The starting design is a 119-residue nanobody (VHH) modelled against a bacterial DUF5615 domain-containing protein.

Starting design: EVQLVESGGGLVQAGGSLRLSCAASGFTGTVLMNYWYRQAPGKQRVVVASIDADGDTTYSNSVKGRFTISRDNAKNTVYLQMNSLKPEDTAVYYCARIIRDEGIISTHWGQGTQVTVSS

Target: MRLLVDMNLSPDWIPVLEAWGWEAIHWIDVGAPNAPDTELLAHARDKDRIVLTQDLDFAQLLFAARETGPSVVILRIADEFDSAVRLHVCEMIRLAAEDLTNGALLTISASRARLRKLPI

Structure prediction before any mutation:
């Protein structure tokens, strides 16, 4: 899996994701810090990356686009720096990996994740 | 409602054995993972062993070769056979299960069972 971490998540996520055997880049190393979400999605689509974000607006963008990608993981968590939270997030991503490779929206909360196949 | 109930904990001498059980009830959907975690006093909860839907197992380095995770699908129960126990194995042991039911993936925890290994 190849991920693109949005500006609303710490670059500390990169080594966390890499420890799970995934390639990850942070948007701060890709484009303008204030780039619109549509630019981030277009980059993710062009480079075949899964977006990791806390921004719920990505769900509306995916709905409006009616496309089969890119896949997006939205985190609805209390503390992105908590190691138990990071473990939970990575476990949910791993268990949804086949769906995320085929085009999905995954929303992860404290004890569960909701998966919707794209297009939505 | 999904319930996980651990049993089989207790006090044991170093070098001894215990078998933990995790009985599950009230769930629907597909079981993706079963875990045993442990939490020693003042420490973070850590994974000890796992078994996936295909029966593939993993173990932490500290228990590899001494502990065995297994399951009995007919009884809806997951086991942890713990051999050659050491004082550092003293912890509360938790089972956890990850299930997928339609579009929802959820984690469920037991209440834990105390294992105490005396020297």
């Amino acid at each position: 899996m190849r991920l693109l971490v949005d500006m609303n998540l710490s670059p500390d996520w990169i080594p966390v994701l890499e420890a799970w055997g995934w390639e990850a880049i942070h948007w701060i190393d890709v484009g303008a810090p204030n780039a619109p979400d549509t630019e981030l999605l277009a980059h993710a689509r062009d480079k075949d990356r899964i977006v990791l974000t806390q921004d719920l607006d990505f769900a509306q963008l995916l709905f409006a686009a009616r496309e089969t990608g890119p896949s997006v993981v939205i985190l609805r968590i209390a503390d992105e720096f908590d190691s138990a939270v990071r473990l939970h997030v990575c476990e949910m991503i791993r268990l949804a990996a086949e769906d995320l490779t085929n085009g999905a929206l995954l929303t992860i909360s404290a004890s569960r994740a909701r998966l919707r196949k794209l297009p939505i | 409602e999904v319930q996980l109930v651990e049993s089989g904990g207790g006090l044991v001498q170093a070098g001894g054995s215990l078998r933990l059980s995790c009985a599950a009830s009230g769930f629907t959907g597909t079981v993706l993972m079963n875990y045993w975690y442990r939490q020693a006093p003042g420490k973070q909860r850590v994974v000890v062993a796992s078994i996936d839907a295909d029966g593939d197992t993993t173990y932490s380095n500290s228990v590899k070769g001494r502990f065995t995770i297994s399951r009995d699908n007919a009884k809806n129960t997951v086991y942890l056979q713990m051999n050659s126990l050491k004082p550092e194995d003293t912890a509360v042991y938790y089972c956890a299960r990850i299930i997928r039911d339609e579009g929802i993936i959820s984690t469920h925890w037991g209440q834990g069972t105390q294992v105490t290994v005396s020297s």

Residues are numbered sequentially along each chain, not by an antibody scheme. The binder sits across a target helix and a neighbouring strand. In its CDR3 loop, Gly103, Ile105 and Thr107 form backbone hydrogen bonds with the strand's Leu115, Ala113 and Ser111, respectively. Its Leu32, Ile98 and Ile105 cover a hydrophobic patch on the helix, formed by Met92 and Leu95. On either side, binder Tyr35 hydrogen-bonds to target Glu91, and binder Arg100 forms a salt bridge with target Asp99.

All structures and binding changes here are computed, not measured. Each mutant of the binder is built on and compared with the baseline, the best design so far.

## Mutant 1: Ile98→Arg + Arg100→Lys + Gly103→Met

Ile98 rests on target Glu91, Met92 and Leu95, Arg100 pairs with target Asp99, and Gly103 bonds to the backbone of target Leu115. After these mutations, the binder is predicted to hold the target far more loosely than the baseline does.

No reliable bound structure emerges. Placing a charged arginine on the hydrophobic patch is a plausible cost, but the three mutations cannot be separated.

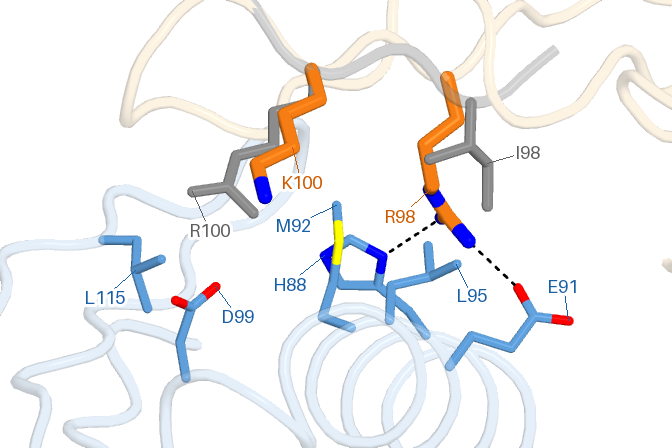
Ile98→Arg and Arg100→Lys, with old side chains in gray and new ones in orange, beside target residues in blue, including Glu91, Met92, Leu95 and Asp99. These views use one predicted model apiece and draw its polar contacts as dashes; the text follows the consensus of the predictions, so the two can differ.

## Mutant 2: Tyr35→Phe + Gly103→Lys + Ile104→Tyr

Tyr35 hydrogen-bonds to target Glu91, Gly103 pairs with the strand, and Ile104 lies against target Arg112 and Arg114. This mutant probably binds worse, according to the prediction.

Phe35 still touches Glu91 but has no hydroxyl for the hydrogen bond. Lys103 keeps the backbone bond while bringing a positive charge close to Arg114. Either could explain the decline, which comes even though Tyr104 retains both arginine contacts and binder Ile105 gains packing on target Leu95 and Ala96.

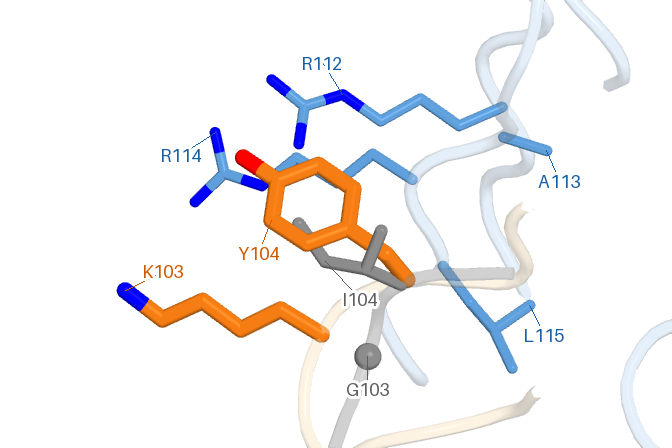
Ile104→Tyr and Gly103→Lys beside target Arg112, Ala113, Arg114 and Leu115.

## Mutant 3: Gly103→Asp

Gly103 has no side chain and meets target Leu115 through a backbone hydrogen bond. Should the binder carry aspartate here, its affinity is expected to rise. This mutant becomes the baseline.

Asp103 keeps the bond and also packs against Leu115, which may account for the gain. A negative charge may also suit the neighbourhood of target Arg114, though no salt bridge appears.

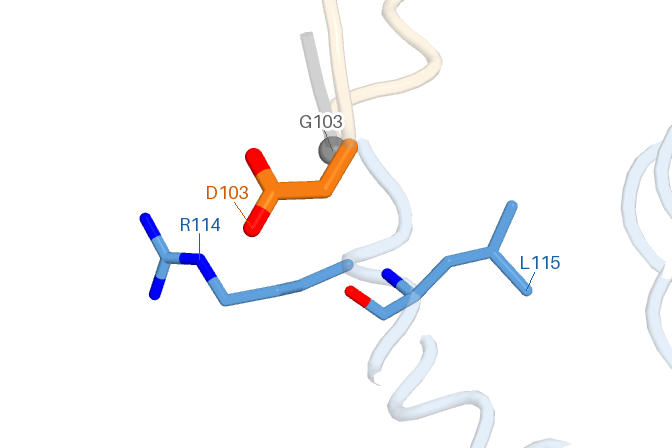
Gly103→Asp next to target Arg114 and Leu115.

## Mutant 4: Thr107→Leu

Thr107 pairs its backbone with that of target Ser111. Computed against the baseline, the change to leucine is strongly negative for binding.

Leu107 preserves the pairing and reaches target His88. Elsewhere, binder Ile98 loses its packing on target Met92, as does binder Asp103 on target Leu115. With these neighbours, the larger side chain may unsettle the rest of CDR3.

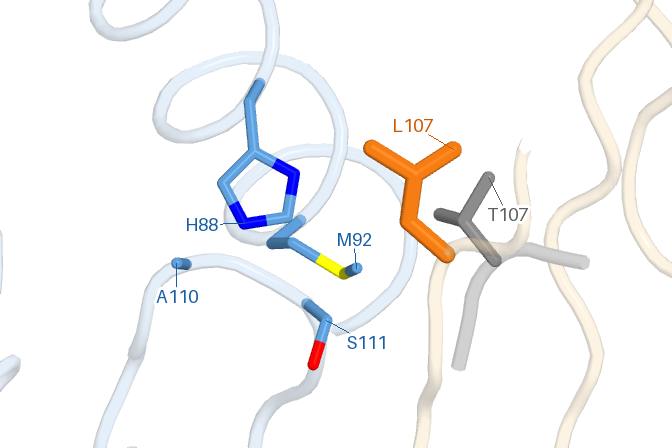
Thr107→Leu with target His88, Met92, Ala110 and Ser111.

## Mutant 5: Ser106→Asn

Ser106 only grazes target Ser111 and Arg112. After this mutation, the binder is predicted to grip the target more loosely than the baseline does.

Asn106 gains a hydrogen bond to Arg112, so the contacts do not explain the decline. In general, an exposed hydrogen bond need not help, because both partners give up bonds to water to form it.

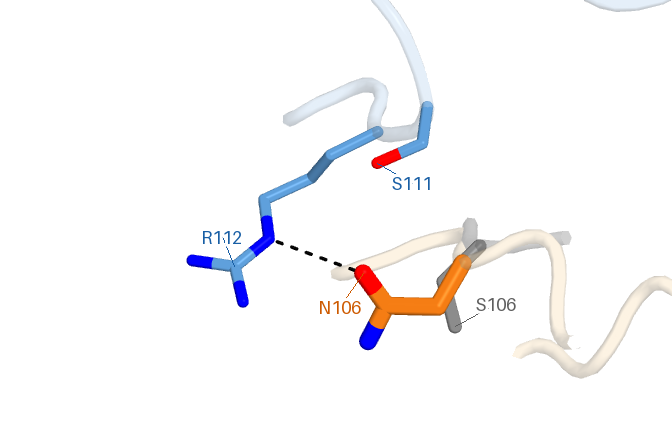
Ser106→Asn alongside target Ser111 and Arg112.

## Mutant 6: Tyr35→Leu

Tyr35, in CDR1, makes a hydrogen bond to target Glu91. As modelled, the leucine mutant probably binds far worse.

Leu35 hardly reaches Glu91, and packing is lost between binder Met33 and target Leu95 and between binder Asp103 and target Leu115. A shorter, nonpolar side chain cannot replace the hydrogen bond, which may help seat the binder on the helix.

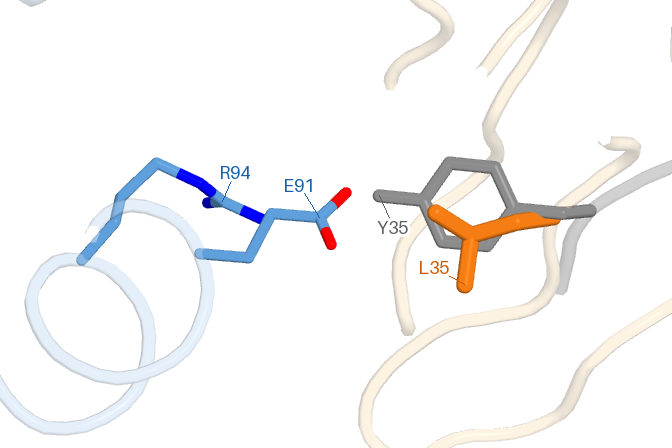
Tyr35→Leu near target Glu91 and Arg94.

## Mutant 7: Leu32→Ile + Met33→Phe + Tyr35→Leu

Leu32 and Met33 both lean on target Leu95, while Tyr35 bonds to target Glu91. Should the binder carry all three mutations, its predicted affinity will fall sharply.

The binder cannot be placed with confidence. Tyr35→Leu is damaging alone and may be enough to explain this, so little can be inferred about the other two.

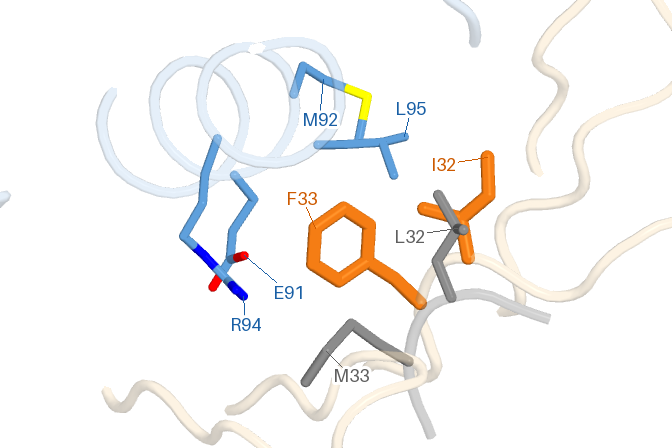
Met33→Phe and Leu32→Ile facing target Glu91, Met92, Arg94 and Leu95.

## Mutant 8: Tyr35→Gln + Ile104→Gln + Ile105→Phe

Tyr35 engages target Glu91, and Ile104 touches target Arg114. Ile105 sits on target Met92 and bonds to the backbone of target Ala113. Compared with the baseline, the computed outcome is strongly negative for binding.

The bound arrangement is too uncertain to read. Losing the tyrosine and crowding position 105 with a ring are both possible causes.

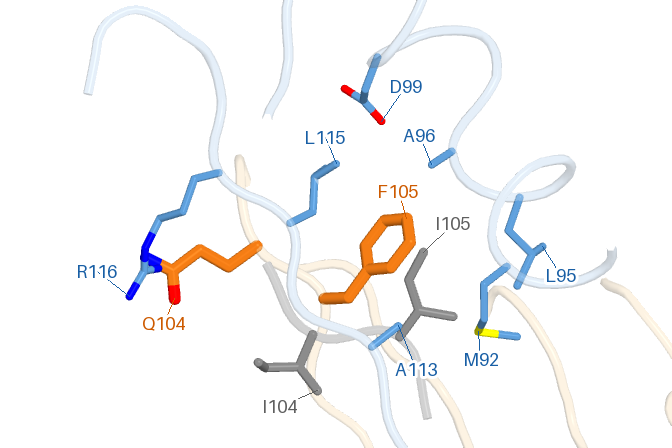
Ile105→Phe and Ile104→Gln among target residues including Met92, Leu95, Ala113 and Leu115.

## Mutant 9: Thr107→Tyr

Thr107 holds one end of the strand pairing, at target Ser111. With tyrosine here, the binder is predicted to hold on far more loosely than the baseline does.

There is no dependable model of the complex. The bulky, rigid ring may not fit between the strand and target His88.

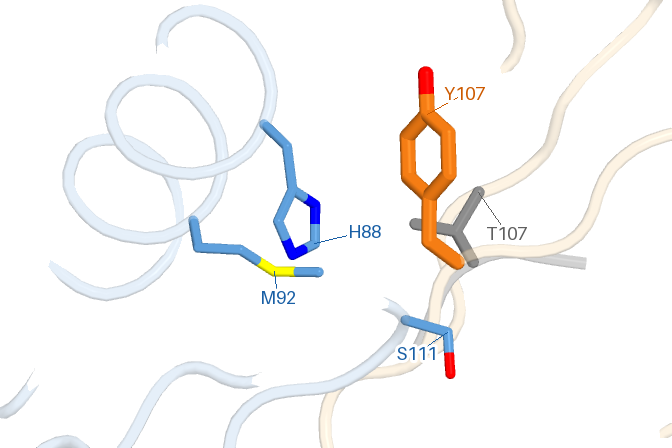
Thr107→Tyr with target His88, Met92 and Ser111.

## Mutant 10: Arg100→Ile + Ile105→Thr + Thr107→Val

Arg100 bridges to target Asp99, Ile105 covers target Met92, and both Ile105 and Thr107 pair with the strand. The prediction is that this mutant probably binds far worse.

No convincing placement is found. Isoleucine cannot form the salt bridge, and threonine brings a hydroxyl to the hydrophobic patch. Both may contribute, though no mutation is isolated.

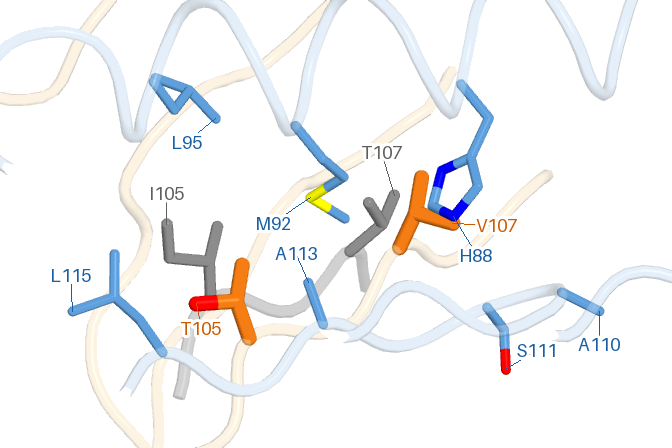
Ile105→Thr and Thr107→Val near target residues including His88, Met92, Ser111 and Ala113.

## Mutant 11: Ile105→Asp

Ile105 engages the helix at target Met92 and the strand at target Ala113. Should the binder carry aspartate here, its affinity is expected to drop steeply.

This single change leaves the binder without a trustworthy bound position. The likely reason is the cost of taking a carboxylate out of water and placing it among nonpolar side chains.

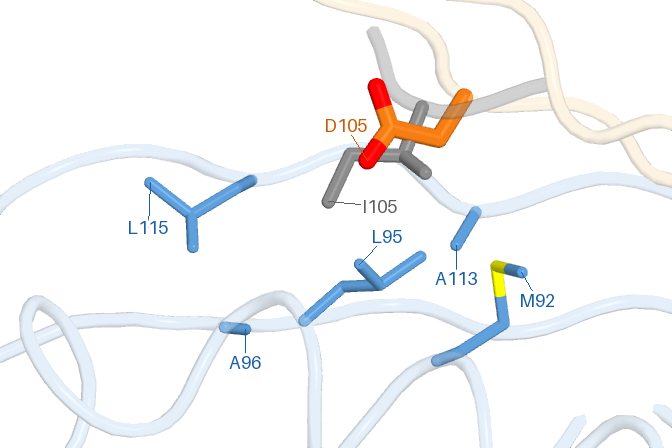
Ile105→Asp amid target Met92, Leu95, Ala96, Ala113 and Leu115.

## Mutant 12: Ile104→Val + Ile105→Leu + Thr107→Arg

Ile104 lies on target Arg114 and Ile105 on target Met92, while Thr107 bonds to the backbone of target Ser111. Computed against the baseline, the combination is strongly positive for binding. All three mutations join Asp103 in the new baseline.

Val104 only brushes the strand. Leu105 contacts target Leu95 as well as Met92, Arg107 hydrogen-bonds to target His88, and both keep their backbone bonds. Fuller contact with the helix may explain the gain, but this mutant cannot show which mutation supplies it.

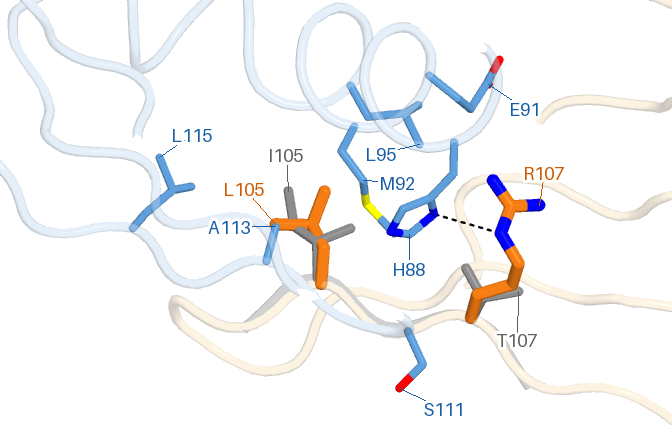
Ile105→Leu and Thr107→Arg with target residues including His88, Met92, Leu95 and Ser111.

## Mutant 13: Leu105→Ile

Leu105 spans target Met92 and Leu95 and pairs with target Ala113. After the return to isoleucine, the binder is predicted to hold on about as tightly as the baseline, which stays unchanged.

Ile105 makes the same contacts, and binder Arg107 gains a salt bridge to target Glu91. The two isomers seem interchangeable here, so the previous gain probably comes from Arg107, Val104 or both.

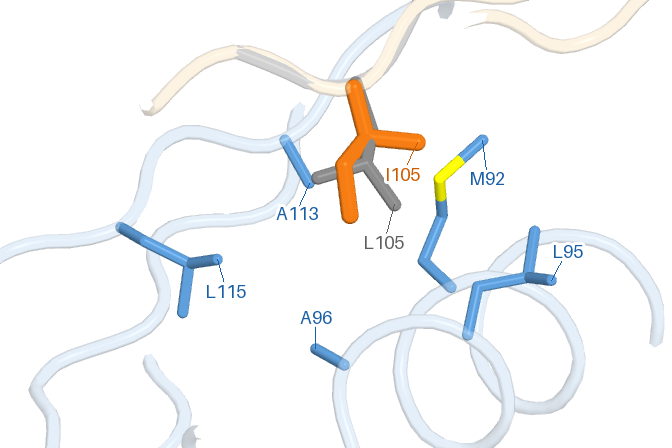
Leu105→Ile beside target Met92, Leu95, Ala96, Ala113 and Leu115.

## Mutant 14: Ile98→Tyr + Leu105→Ile + Arg107→Leu

Ile98 and Leu105 share target Met92 and Leu95, and Arg107 bonds to target His88. In the prediction, this mutant probably binds better. It becomes the baseline.

Tyr98 keeps the hydrophobic contacts, extends over target Glu91 and His88, and hydrogen-bonds to the histidine. Ile105 matches leucine's contacts, Leu107 packs against target His88 and Ser111, and binder Val47 now meets target Leu87.

Since the swap at 105 is neutral alone, the gain probably lies with the other two mutations. Leucine at 107 fares badly in mutant 4, so its effect appears to depend on its neighbours, perhaps on Tyr98 providing a polar partner for His88.

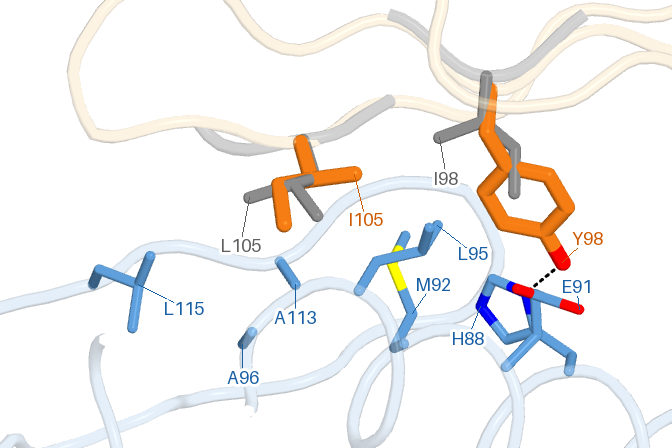
Leu105→Ile and Ile98→Tyr against target residues including His88, Glu91, Met92 and Leu95.

## Mutant 15: Leu32→Ile + Ile105→Tyr + Ser106→Met

Leu32 touches target Leu95, Ile105 covers target Met92 and Leu95, and Ser106 makes only glancing contacts. Should the binder carry these mutations, its modelled affinity will fall a long way.

Ile32 keeps its contact, Met106 remains peripheral, and Tyr105 adds packing on target Ala113. However, binder Arg100 loses its salt bridge to target Asp99, and binder Asp103 its packing on target Leu115. The ring may wedge CDR3 outward, which would fit mutant 8, although neither aromatic residue is tested alone.

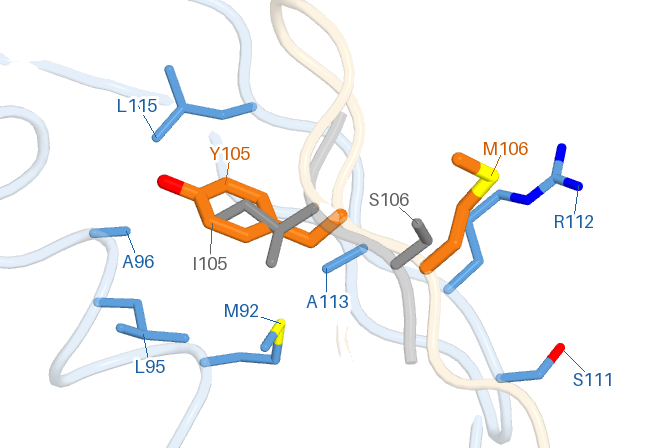
Ile105→Tyr and Ser106→Met near target residues including Met92, Leu95, Arg112 and Ala113.

## Mutant 16: Leu32→Phe + Met33→Glu + Arg100→His

Leu32 rests on target Leu95, Met33 skims target Glu91 and Arg94, and Arg100 pairs with target Asp99. Set against the baseline, the computed result is strongly negative for binding.

Phe32 and Glu33 make no lasting contact, and His100 scarcely reaches Asp99. The binder shifts, so that its Tyr37 replaces Tyr35 on target Glu91 and its Arg45 replaces Val47 on target Leu87. These substitutes apparently cannot make up for the lost packing and salt bridge.

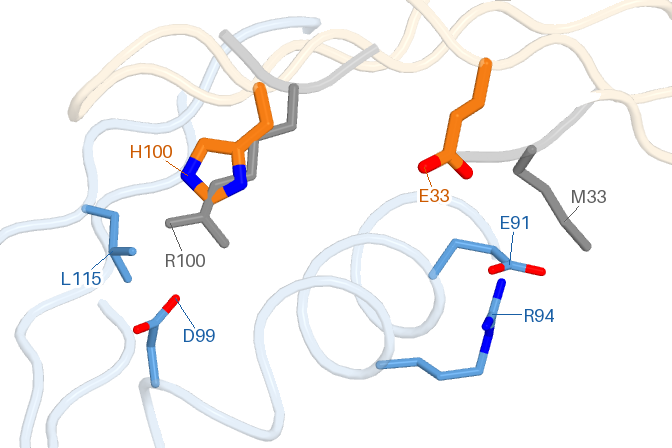
Arg100→His and Met33→Glu with target Glu91, Arg94, Asp99 and Leu115.

## What the target wants

The best design is mutant 14, which is predicted to bind far better than the start and has a confidently modelled interface. It carries Ile98→Tyr + Gly103→Asp + Ile104→Val + Thr107→Leu.

Final design: EVQLVESGGGLVQAGGSLRLSCAASGFTGTVLMNYWYRQAPGKQRVVVASIDADGDTTYSNSVKGRFTISRDNAKNTVYLQMNSLKPEDTAVYYCARYIRDEDVISLHWGQGTQVTVSS

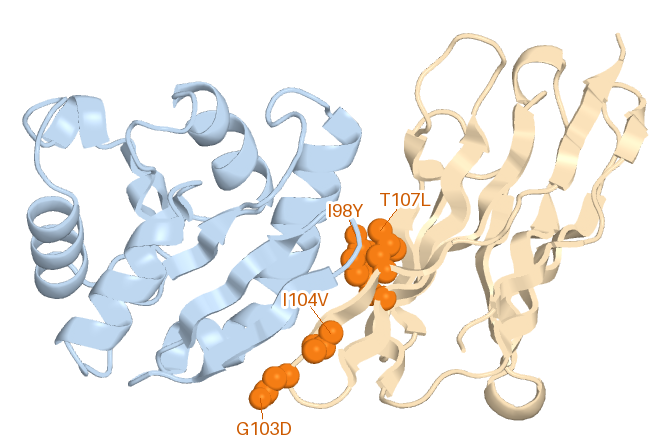
The final complex, with the target in pale blue, the binder in pale orange and side chains that differ from the start as orange spheres.

The predictions favor a binder that pairs with the target's strand through the backbone at positions 103, 105 and 107 while covering the helix with side chains. The target's Met92 and Leu95 suit isoleucine or leucine at binder position 105, supported by Leu32 and a largely nonpolar residue at 98. Tyrosine at 98 can also bond to target His88.

Around that core, the predictions favor keeping Tyr35 for target Glu91 and Arg100 for target Asp99, although the arginine is only ever replaced alongside other mutations. Aspartate is preferred at 103, valine suffices at 104, and serine is best left at 106. Position 107 depends on context: arginine does well with Val104, and leucine with Val104 and Tyr98.

The predictions argue against a negative charge at 105, leucine at 35, and leucine or tyrosine introduced alone at 107. More tentatively, they disfavor aromatic rings at 105 and positive charges at 98 or 103. Above all, they favor new contacts that leave the strand pairing, the hydrophobic core and its flanking polar bonds intact.